# Antibody Fv design against V-set and immunoglobulin domain-containing protein 10-like 2

The target, an Ig-like domain of human V-set and immunoglobulin domain-containing protein 10-like 2 (residues unprefixed): PQLDVAEPRVSVLEGGEAWLECSLRGGTPPAQLLWLGPQQQKVDPGTSGFMLHPEGAQLRLGIYDADPAHHRGTYQCVARNAVGNSSQSVLLE

The starting Fv (heavy chain H:, light chain L:, each numbered sequentially): VH: QVQLVESGGGLVQPGGSLRLSCAASGLTISDYWMNWVRQAPGKGLEWVSVILKRGGTYYADSVKGRFTISRHNSKNTLYLEMNSLRPEDTAVYYCARLIIDKPTVIDVWGQGTTVTVSS VL: DIQLTQSPSSLSASVGDRVTITCQASQDIQEELNWYQQKPGKAPKLLIYDASNLQTGVPSRFSASGSGTDFTFTISSLQPEDIATYYCQHLFSYPRLRLTFGGGTKVEIK

A model of the two together, with the target as the first chain:
Amino acid sequence: PQLDVAEPRVSVLEGGEAWLECSLRGGTPPAQLLWLGPQQQKVDPGTSGFMLHPEGAQLRLGIYDADPAHHRGTYQCVARNAVGNSSQSVLLE
Amino acid sequence: QVQLVESGGGLVQPGGSLRLSCAASGLTISDYWMNWVRQAPGKGLEWVSVILKRGGTYYADSVKGRFTISRHNSKNTLYLEMNSLRPEDTAVYYCARLIIDKPTVIDVWGQGTTVTVSS
Amino acid sequence: DIQLTQSPSSLSASVGDRVTITCQASQDIQEELNWYQQKPGKAPKLLIYDASNLQTGVPSRFSASGSGTDFTFTISSLQPEDIATYYCQHLFSYPRLRLTFGGGTKVEIK
């Protein structure tokens, strides 16, 4: 599967909010999207200021109440289907 | 024992102002997303505002620009400053703690304080 | 738009009846829907979180299910102490952060 992220780098002020967006490319075999956080952990909705918003072929990750100690780092969007996995990274600073 | 106690409600004329307080015990309000939720007589629950751990604030469209949520951390007290009050703001106002670290729930409610906006 | 639509707005049932309440979300919220009970004159109380999980201390006659946009809350055998208004609730995050309640379902005993 193939995927795109809207922005490879996203900046947010401490206490602010940010959205990371990941989309499946058109013509891609059906796949499921998920986000991995800065410690390579699967993001669960409603944990540590993270919110997930699926919409069609997109999966948005919202970061609220941004905390440099916990939210700064590299996030990965992963696309997974029966054929295999693929990923793209977004740096949050 | 965790407790939220609201105060400051009363009767006020349209266009008037009022400041509600919510005193917390058994919890530190700056550790949580703290909310105001209101309920007009005979009606359902309506979210009003939230203040996040690091001070970000969000408002329902019906109150945005008129109400201000704030807190005083050393007093462990949440506030709602209400200006340009309208009859439709008449309600019981609840202070509520939102837990966001799975599950995302309101787990503590105060008893409420009543605001009546009437000529 | 961002909303939760709850049905019915009120109902009357006999002690022992099965009661079913529905909540429909305006967008896919996965399993992130909570149910609260508010007895007359009291503040609301959490019953069920994340679509189907009973809060500690809640009687087993209460249950719920659903995912996506369609959710159901059930009292398997209505008791007199279940007279209350029930609300579904979700914290919407997109496009703006909003804590949203359904319109409520008032449950009465015949």
């Amino acid at each position: 599967p193939q995927l795109d992220v809207a922005e490879p780098r996203v900046s947010v002020l401490e206490g602010g909010e940010a959205w990371l967006e990941c989309s499946l490319r058109g013509g891609t075999p059906p796949a499921q999207l998920l986000w991995l956080g800065p410690q390579q952990q699967k993001v669960d909705p409603g944990t540590s200021g993270f919110m997930l918003h699926p919409e069609g072929a997109q999966l948005r990750l919202g970061i609220y109440d941004a905390d440099p100690a916990h939210h700064r780092g590299t996030y990965q969007c992963v696309a997974r289907n029966a054929v295999g996995n693929s990923s793209q990274s977004v740096l949050l600073e | 024992q965790v407790q939220l106690v609201e105060s400051g409600g009363g009767l006020v004329q349209p266009g008037g102002s009022l400041r509600l307080s919510c005193a917390a015990s058994g919890l530190t309000i700056s550790d949580y997303w703290m909310n105001w939720v209101r309920q007009a007589p005979g009606k359902g629950l309506e979210w009003v505002s939230v203040i996040l751990k690091r001070g970000g604030t969000y408002y329902a469209d019906s109150v945005k620009g008129r109400f201000t949520i704030s807190r005083h951390n050393s007093k462990n007290t949440l506030y709602l400053e209400m200006n340009s009050l309208r009859p439709e703001d008449t309600a019981v106002y609840y202070c509520a703690r939102l837990i966001i670290d799975k599950p995302t729930v309101i787990d503590v409610w105060g008893q409420g304080t009543t605001v009546t906006v009437s000529s | 738009d961002i909303q939760l639509t709850q049905s019915p707005s009120s109902l009357s049932a006999s002690v022992g009846d099965r009661v079913t309440i529905t909540c429909q979300a305006s967008q896919d919220i996965q399993e992130e829907l909570n149910w609260y009970q508010q007895k007359p004159g009291k503040a609301p109380k959490l019953l069920i979180y994340d679509a189907s999980n009973l809060q500690t201390g809640v009687p087993s006659r209460f249950s719920a299910s659903g995912s996506g946009t369609d959710f159901t809350f059930t009292i398997s055998s209505l008791q007199p102490e279940d007279i209350a208004t029930y609300y579904c609730q979700h914290l919407f995050s997109y496009p703006r952060l909003r804590l949203t309640f359904g319109g409520g379902t008032k449950v009465e005993i015949k």

All structures and outcomes here were computed, and none was confirmed by experiment.

## Step 1: L:L91F + L:Y94I

In CDR-L3, L:Leu91 grazed the target's Met51, while L:Tyr94 lay against Trp19, His53 and Arg60. Predicted binding was far weaker than for the starting design, which remained the incumbent. No reliable binding mode emerged. Isoleucine may have covered those flat side chains poorly, or phenylalanine may have crowded Met51.

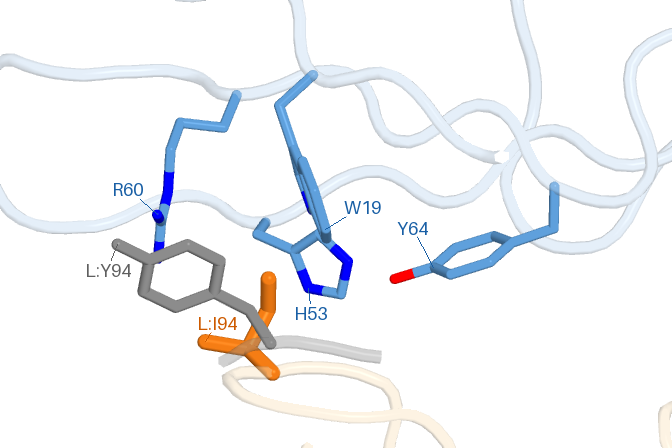
L:Y94I near Trp19, His53, Arg60 and Tyr64, with old side chains gray, new ones orange and target residues blue. Throughout, dashed lines are the polar contacts of just the one model drawn; the discussion ignores those that don't recur across predictions.

## Step 2: H:L52D

H:Leu52, in CDR-H2, rested against Asp65. Predicted affinity fell sharply with this mutation alone, and the Fv could not be placed with confidence. A carboxylate beside Asp65 probably replaced a nonpolar contact with charge repulsion.

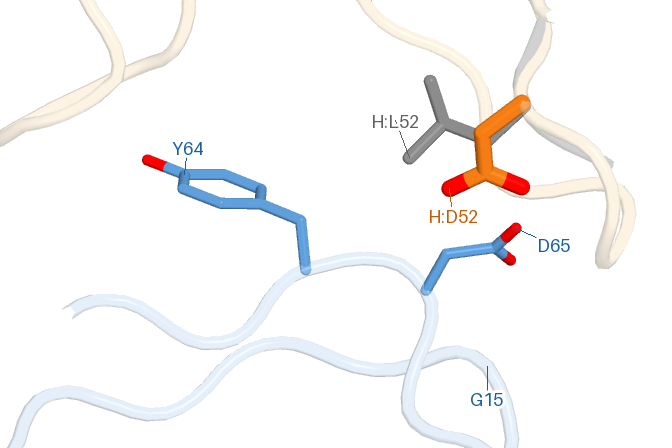
H:L52D near Gly15, Tyr64 and Asp65, overlaid on the earlier pose.

## Step 3: H:I100Q + L:S93M + L:Y94N

H:Ile100, in CDR-H3, skimmed Gly46, Thr47 and Gly49. L:Ser93 contacted Trp19 and Met51 and made a backbone hydrogen bond with Tyr64, next to L:Tyr94 on its Trp19, His53 and Arg60 patch. The combination was strongly disfavored by the calculation, leaving no dependable pose. Loss of the tyrosine ring was again a suspect, though methionine's bulk or the polar glutamine could also have been responsible.

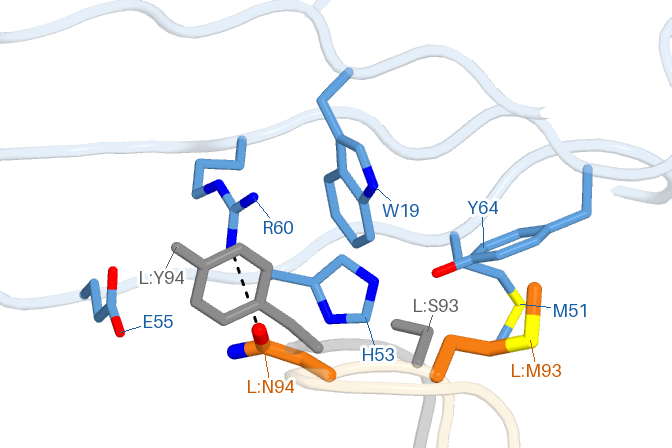
L:S93M and L:Y94N near Trp19, Met51, His53, Arg60 and Tyr64.

## Step 4: H:P103H

H:Pro103, in CDR-H3, had no persistent contact with the target. The mutant was superior by the score and became the incumbent. Histidine made no lasting contact either, but hydrogen bonds appeared between H:Trp33 and Asp65 and, through backbone, between L:Leu97 and Tyr64. Removing proline's constraint may have let the neighboring loops settle differently.

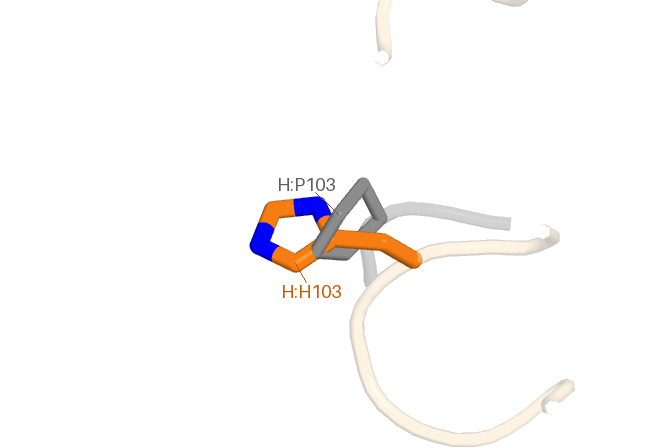
H:P103H, with no target residue close enough to draw.

## Step 5: H:K53F + L:P95H

H:Lys53 formed a backbone hydrogen bond with Asp65, and L:Pro95 lightly brushed Glu17, Trp19 and Tyr64. The pair was predicted to be highly deleterious, and the modelled complex became uncertain. Possible causes were the loss of a positive charge near an acidic loop and the loss of a proline that shaped CDR-L3.

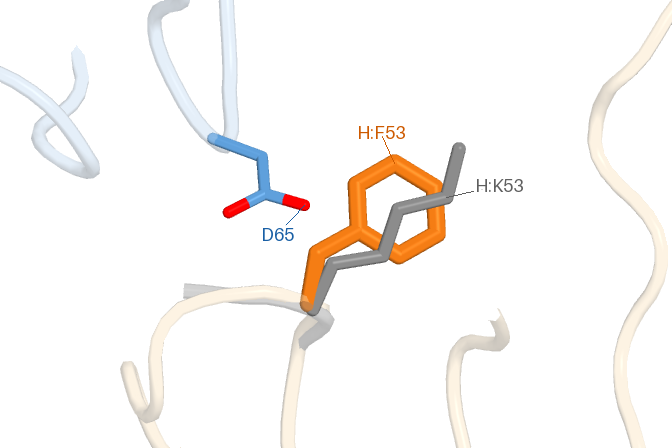
H:K53F near Asp65, overlaid on the earlier pose.

## Step 6: H:R54E

H:Arg54 formed salt bridges with Glu14, Asp65 and Asp67, lay against Gly15 and hydrogen-bonded to the Asp65 backbone. Reversing its charge made predicted binding much weaker. No credible pose remained, most likely because glutamate faced three carboxylates that had attracted the arginine.

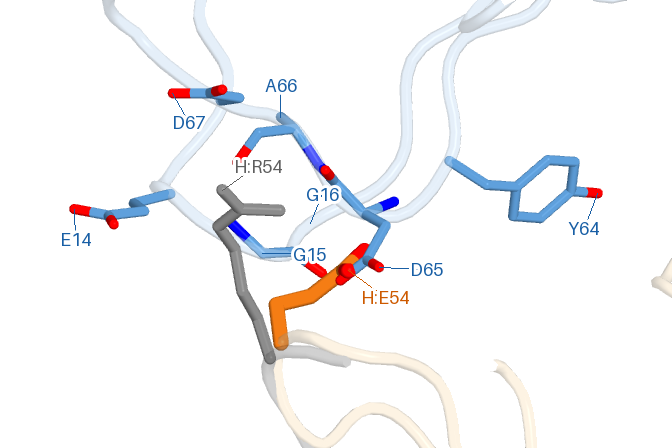
H:R54E near Glu14, Gly15, Asp65 and Asp67, overlaid on the earlier pose.

## Step 7: L:I29V + L:S93G

L:Ile29, in CDR-L1, made no regular target contact. L:Ser93 touched Trp19 and Met51 and had its backbone bond with Tyr64. Predicted affinity rose, and both mutations were carried forward.

Glycine gave up the packing but kept the bond, while valine stayed off the target. L:Gln27 gained a hydrogen bond to His53, L:Asp28 met Pro54 and L:Leu91 closed on Met51, although H:Arg54 lost one hydrogen bond to the Asp65 backbone. Smaller side chains may have let the light chain sit closer, but neither mutation was tested alone.

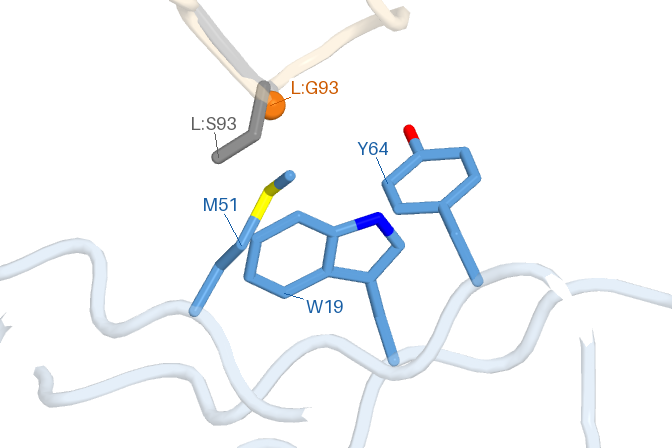
L:S93G near Trp19, Met51 and Tyr64.

## Step 8: H:L52E + H:K53R + L:G93S

H:Leu52 and H:Lys53 both engaged Asp65, by packing and a backbone bond respectively, and L:Gly93 held its backbone bond with Tyr64. The variant was far inferior by the score and had no trustworthy pose. Serine had been tolerated at L:93 and arginine preserved the charge at H:53, so another acid beside Asp65 was the likeliest cause, echoing step 2.

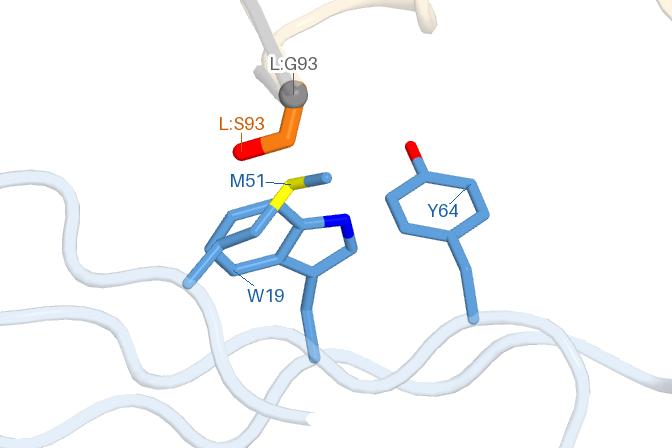
L:G93S near Trp19, Met51 and Tyr64, overlaid on the earlier pose.

## Step 9: L:D28I

L:Asp28, in CDR-L1, leaned on Pro54. The mutation was predicted to be roughly neutral, and the incumbent stood. Isoleucine made the same contact, suggesting that this spot cared little about charge or hydrophobicity.

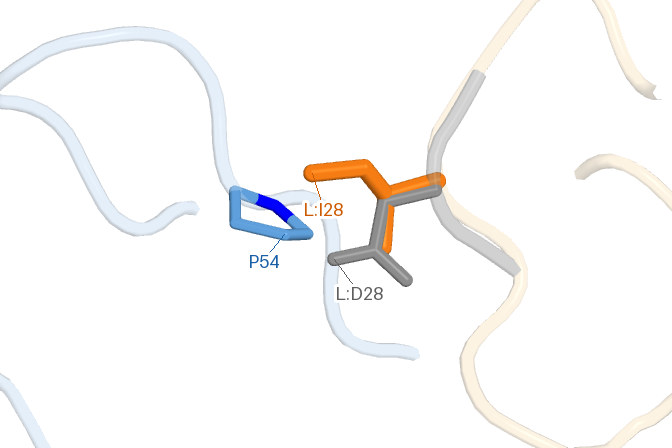
L:D28I beside Pro54.

## Step 10: L:L97D

L:Leu97, in CDR-L3, nestled against Met51 and Tyr64, with a backbone bond to the latter. Predicted affinity dropped steeply, and no well-defined complex was obtained. Aspartate presumably removed hydrophobic packing and put a charge where shedding water was costly.

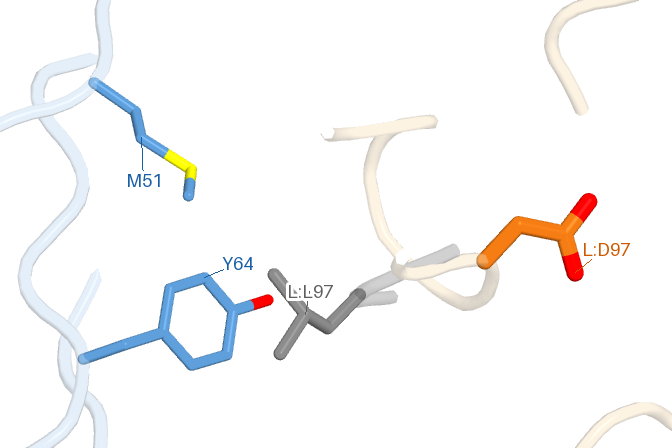
L:L97D near Met51 and Tyr64, overlaid on the earlier pose.

## Step 11: H:K53H + H:Y58E + L:L97Y

H:Lys53 had its backbone bond with Asp65, H:Tyr58 hydrogen-bonded to Glu17 and lay against Tyr64, and L:Leu97 covered Met51 and Tyr64. The calculation heavily disfavored the set and found no convincing placement. Glutamate could have repelled Glu17, tyrosine could have overfilled the leucine's site, and histidine largely gave up a useful-looking charge. Their shares could not be separated.

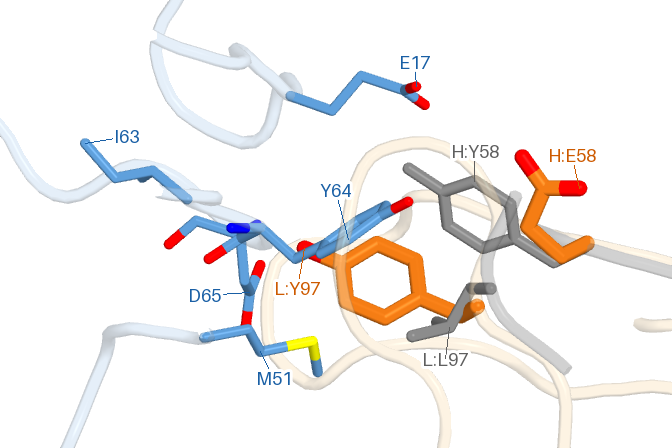
L:L97Y and H:Y58E near Glu17, Met51, Tyr64 and Asp65, overlaid on the earlier pose.

## Step 12: L:L97Q

Here L:Leu97, still against Met51 and Tyr64, became an uncharged polar residue of similar size. Predicted binding was much weaker, with no reliable pose. Charge alone therefore seemed insufficient to explain step 10, and the site apparently needed a nonpolar side chain.

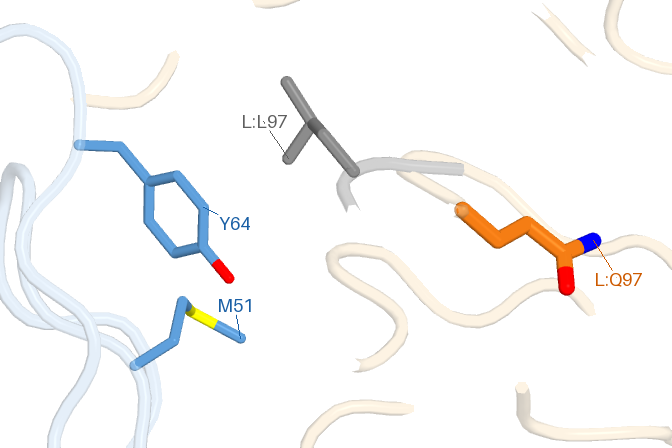
L:L97Q near Met51 and Tyr64.

## Step 13: H:L52V + H:D101S

H:Leu52 packed against Asp65, while H:Asp101, in CDR-H3, only grazed Gly46 and Ser48. The variant was inferior by the score and was set aside. Valine still reached Asp65 and serine skimmed Gly46, Thr47 and Ser48, but H:Trp33 lost both its hydrogen bond and its packing with Asp65. That indirect loss may explain the decline, and either mutation could have caused it.

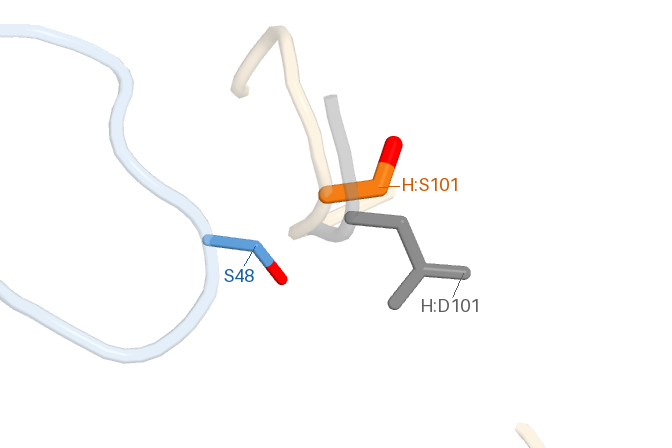
H:D101S near Ser48.

## Step 14: H:R54K + H:G56A + H:D101E

H:Arg54 bridged Glu14, Asp65 and Asp67, nearby H:Gly56 had no stable contact, and H:Asp101 sat loosely by Gly46 and Ser48. Together the mutations were predicted to be beneficial, and all three entered the incumbent.

Lysine kept only the Glu14 salt bridge, but retained the backbone bond with Asp65 and lay along Glu14, Gly15, Ala66 and Asp67. Alanine brushed Gly15, and glutamate hydrogen-bonded to Ser48, plausibly thanks to its longer reach. H:Leu52 also gained packing on Tyr64, and H:Lys53 on Asp65. A snugger CDR-H2 or the Ser48 bond may have outweighed the lost salt bridges, though no mutation was isolated.

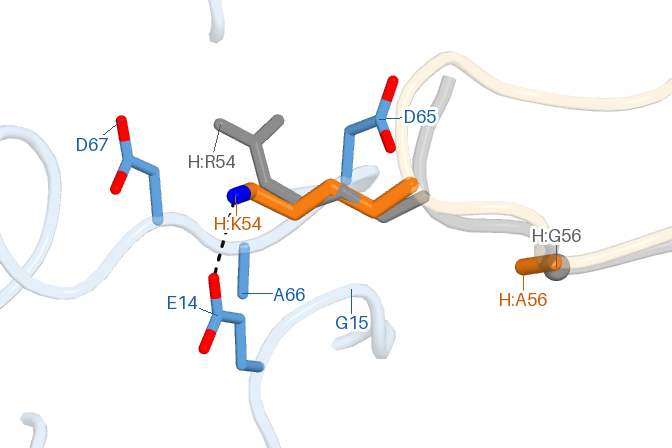
H:R54K and H:G56A near Glu14, Gly15, Asp65, Ala66 and Asp67.

## Step 15: H:L52G + H:K102D + L:L97Y

H:Leu52 now contacted Tyr64 and Asp65, H:Lys102 just reached Gly46, and L:Leu97 lay on Met51 and Tyr64. Predicted affinity fell a long way, and the pose became unreliable. Changing both leucines probably disrupted the packing around Tyr64, although the charge reversal in CDR-H3 may have contributed.

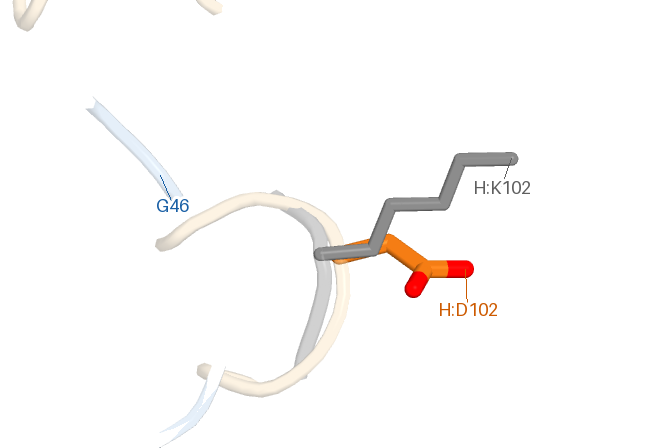
H:K102D near Gly46, overlaid on the earlier pose.

## Step 16: L:N53S

L:Asn53, in CDR-L2, had no sustained contact with the target. Predicted binding was essentially unchanged, and the mutation was not kept. Serine likewise stayed clear of the target, consistent with a position outside the interface.

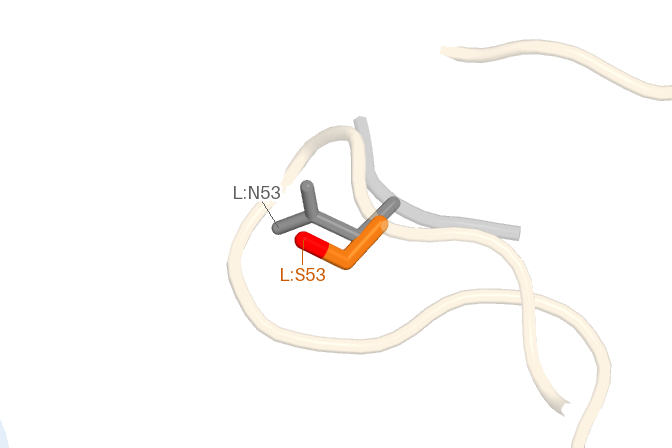
L:N53S, with no target residue close enough to draw.

## The final design and what the target wants

The best design came from step 14 and carried H:R54K + H:G56A + H:D101E + H:P103H + L:I29V + L:S93G. It was far superior to the start by the score, with a confidently predicted interface.

Its sequence: VH: QVQLVESGGGLVQPGGSLRLSCAASGLTISDYWMNWVRQAPGKGLEWVSVILKKGATYYADSVKGRFTISRHNSKNTLYLEMNSLRPEDTAVYYCARLIIEKHTVIDVWGQGTTVTVSS VL: DIQLTQSPSSLSASVGDRVTITCQASQDVQEELNWYQQKPGKAPKLLIYDASNLQTGVPSRFSASGSGTDFTFTISSLQPEDIATYYCQHLFGYPRLRLTFGGGTKVEIK

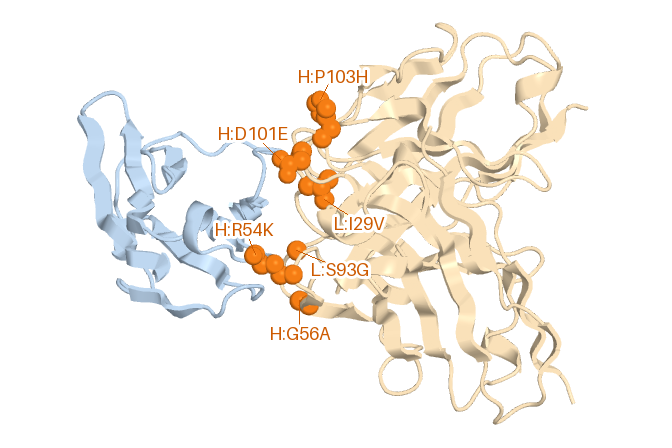
The final complex, with the target pale blue, the binder pale orange and side chains differing from the start as orange spheres.

The predictions favored nonpolar cover for Met51 and Tyr64, supplied by H:Trp33, H:Leu52, H:Tyr58, L:Leu91 and L:Leu97. Leucine was best at H:52 and L:97 among the residues tried, and aspartate or glutamine at L:97 was enough to lose the modelled pose. Against Trp19, His53 and Arg60 they favored keeping L:Tyr94, though it was only ever replaced alongside other mutations.

At the acidic patch of Glu14, Glu17, Asp65 and Asp67, they favored lysine or arginine at H:54, with H:Lys53 beside it and hydrogen bonds from H:Trp33 and H:Tyr58. Acids at H:52 and H:54 were the clearest things to avoid there.

The favored combinations also included a small residue at L:93 that kept the backbone bond with Tyr64, and glutamate at H:101 to reach Ser48. Histidine at H:103 improved the prediction without a lasting contact of its own, while the mutations tried at L:28 and L:53 made little difference.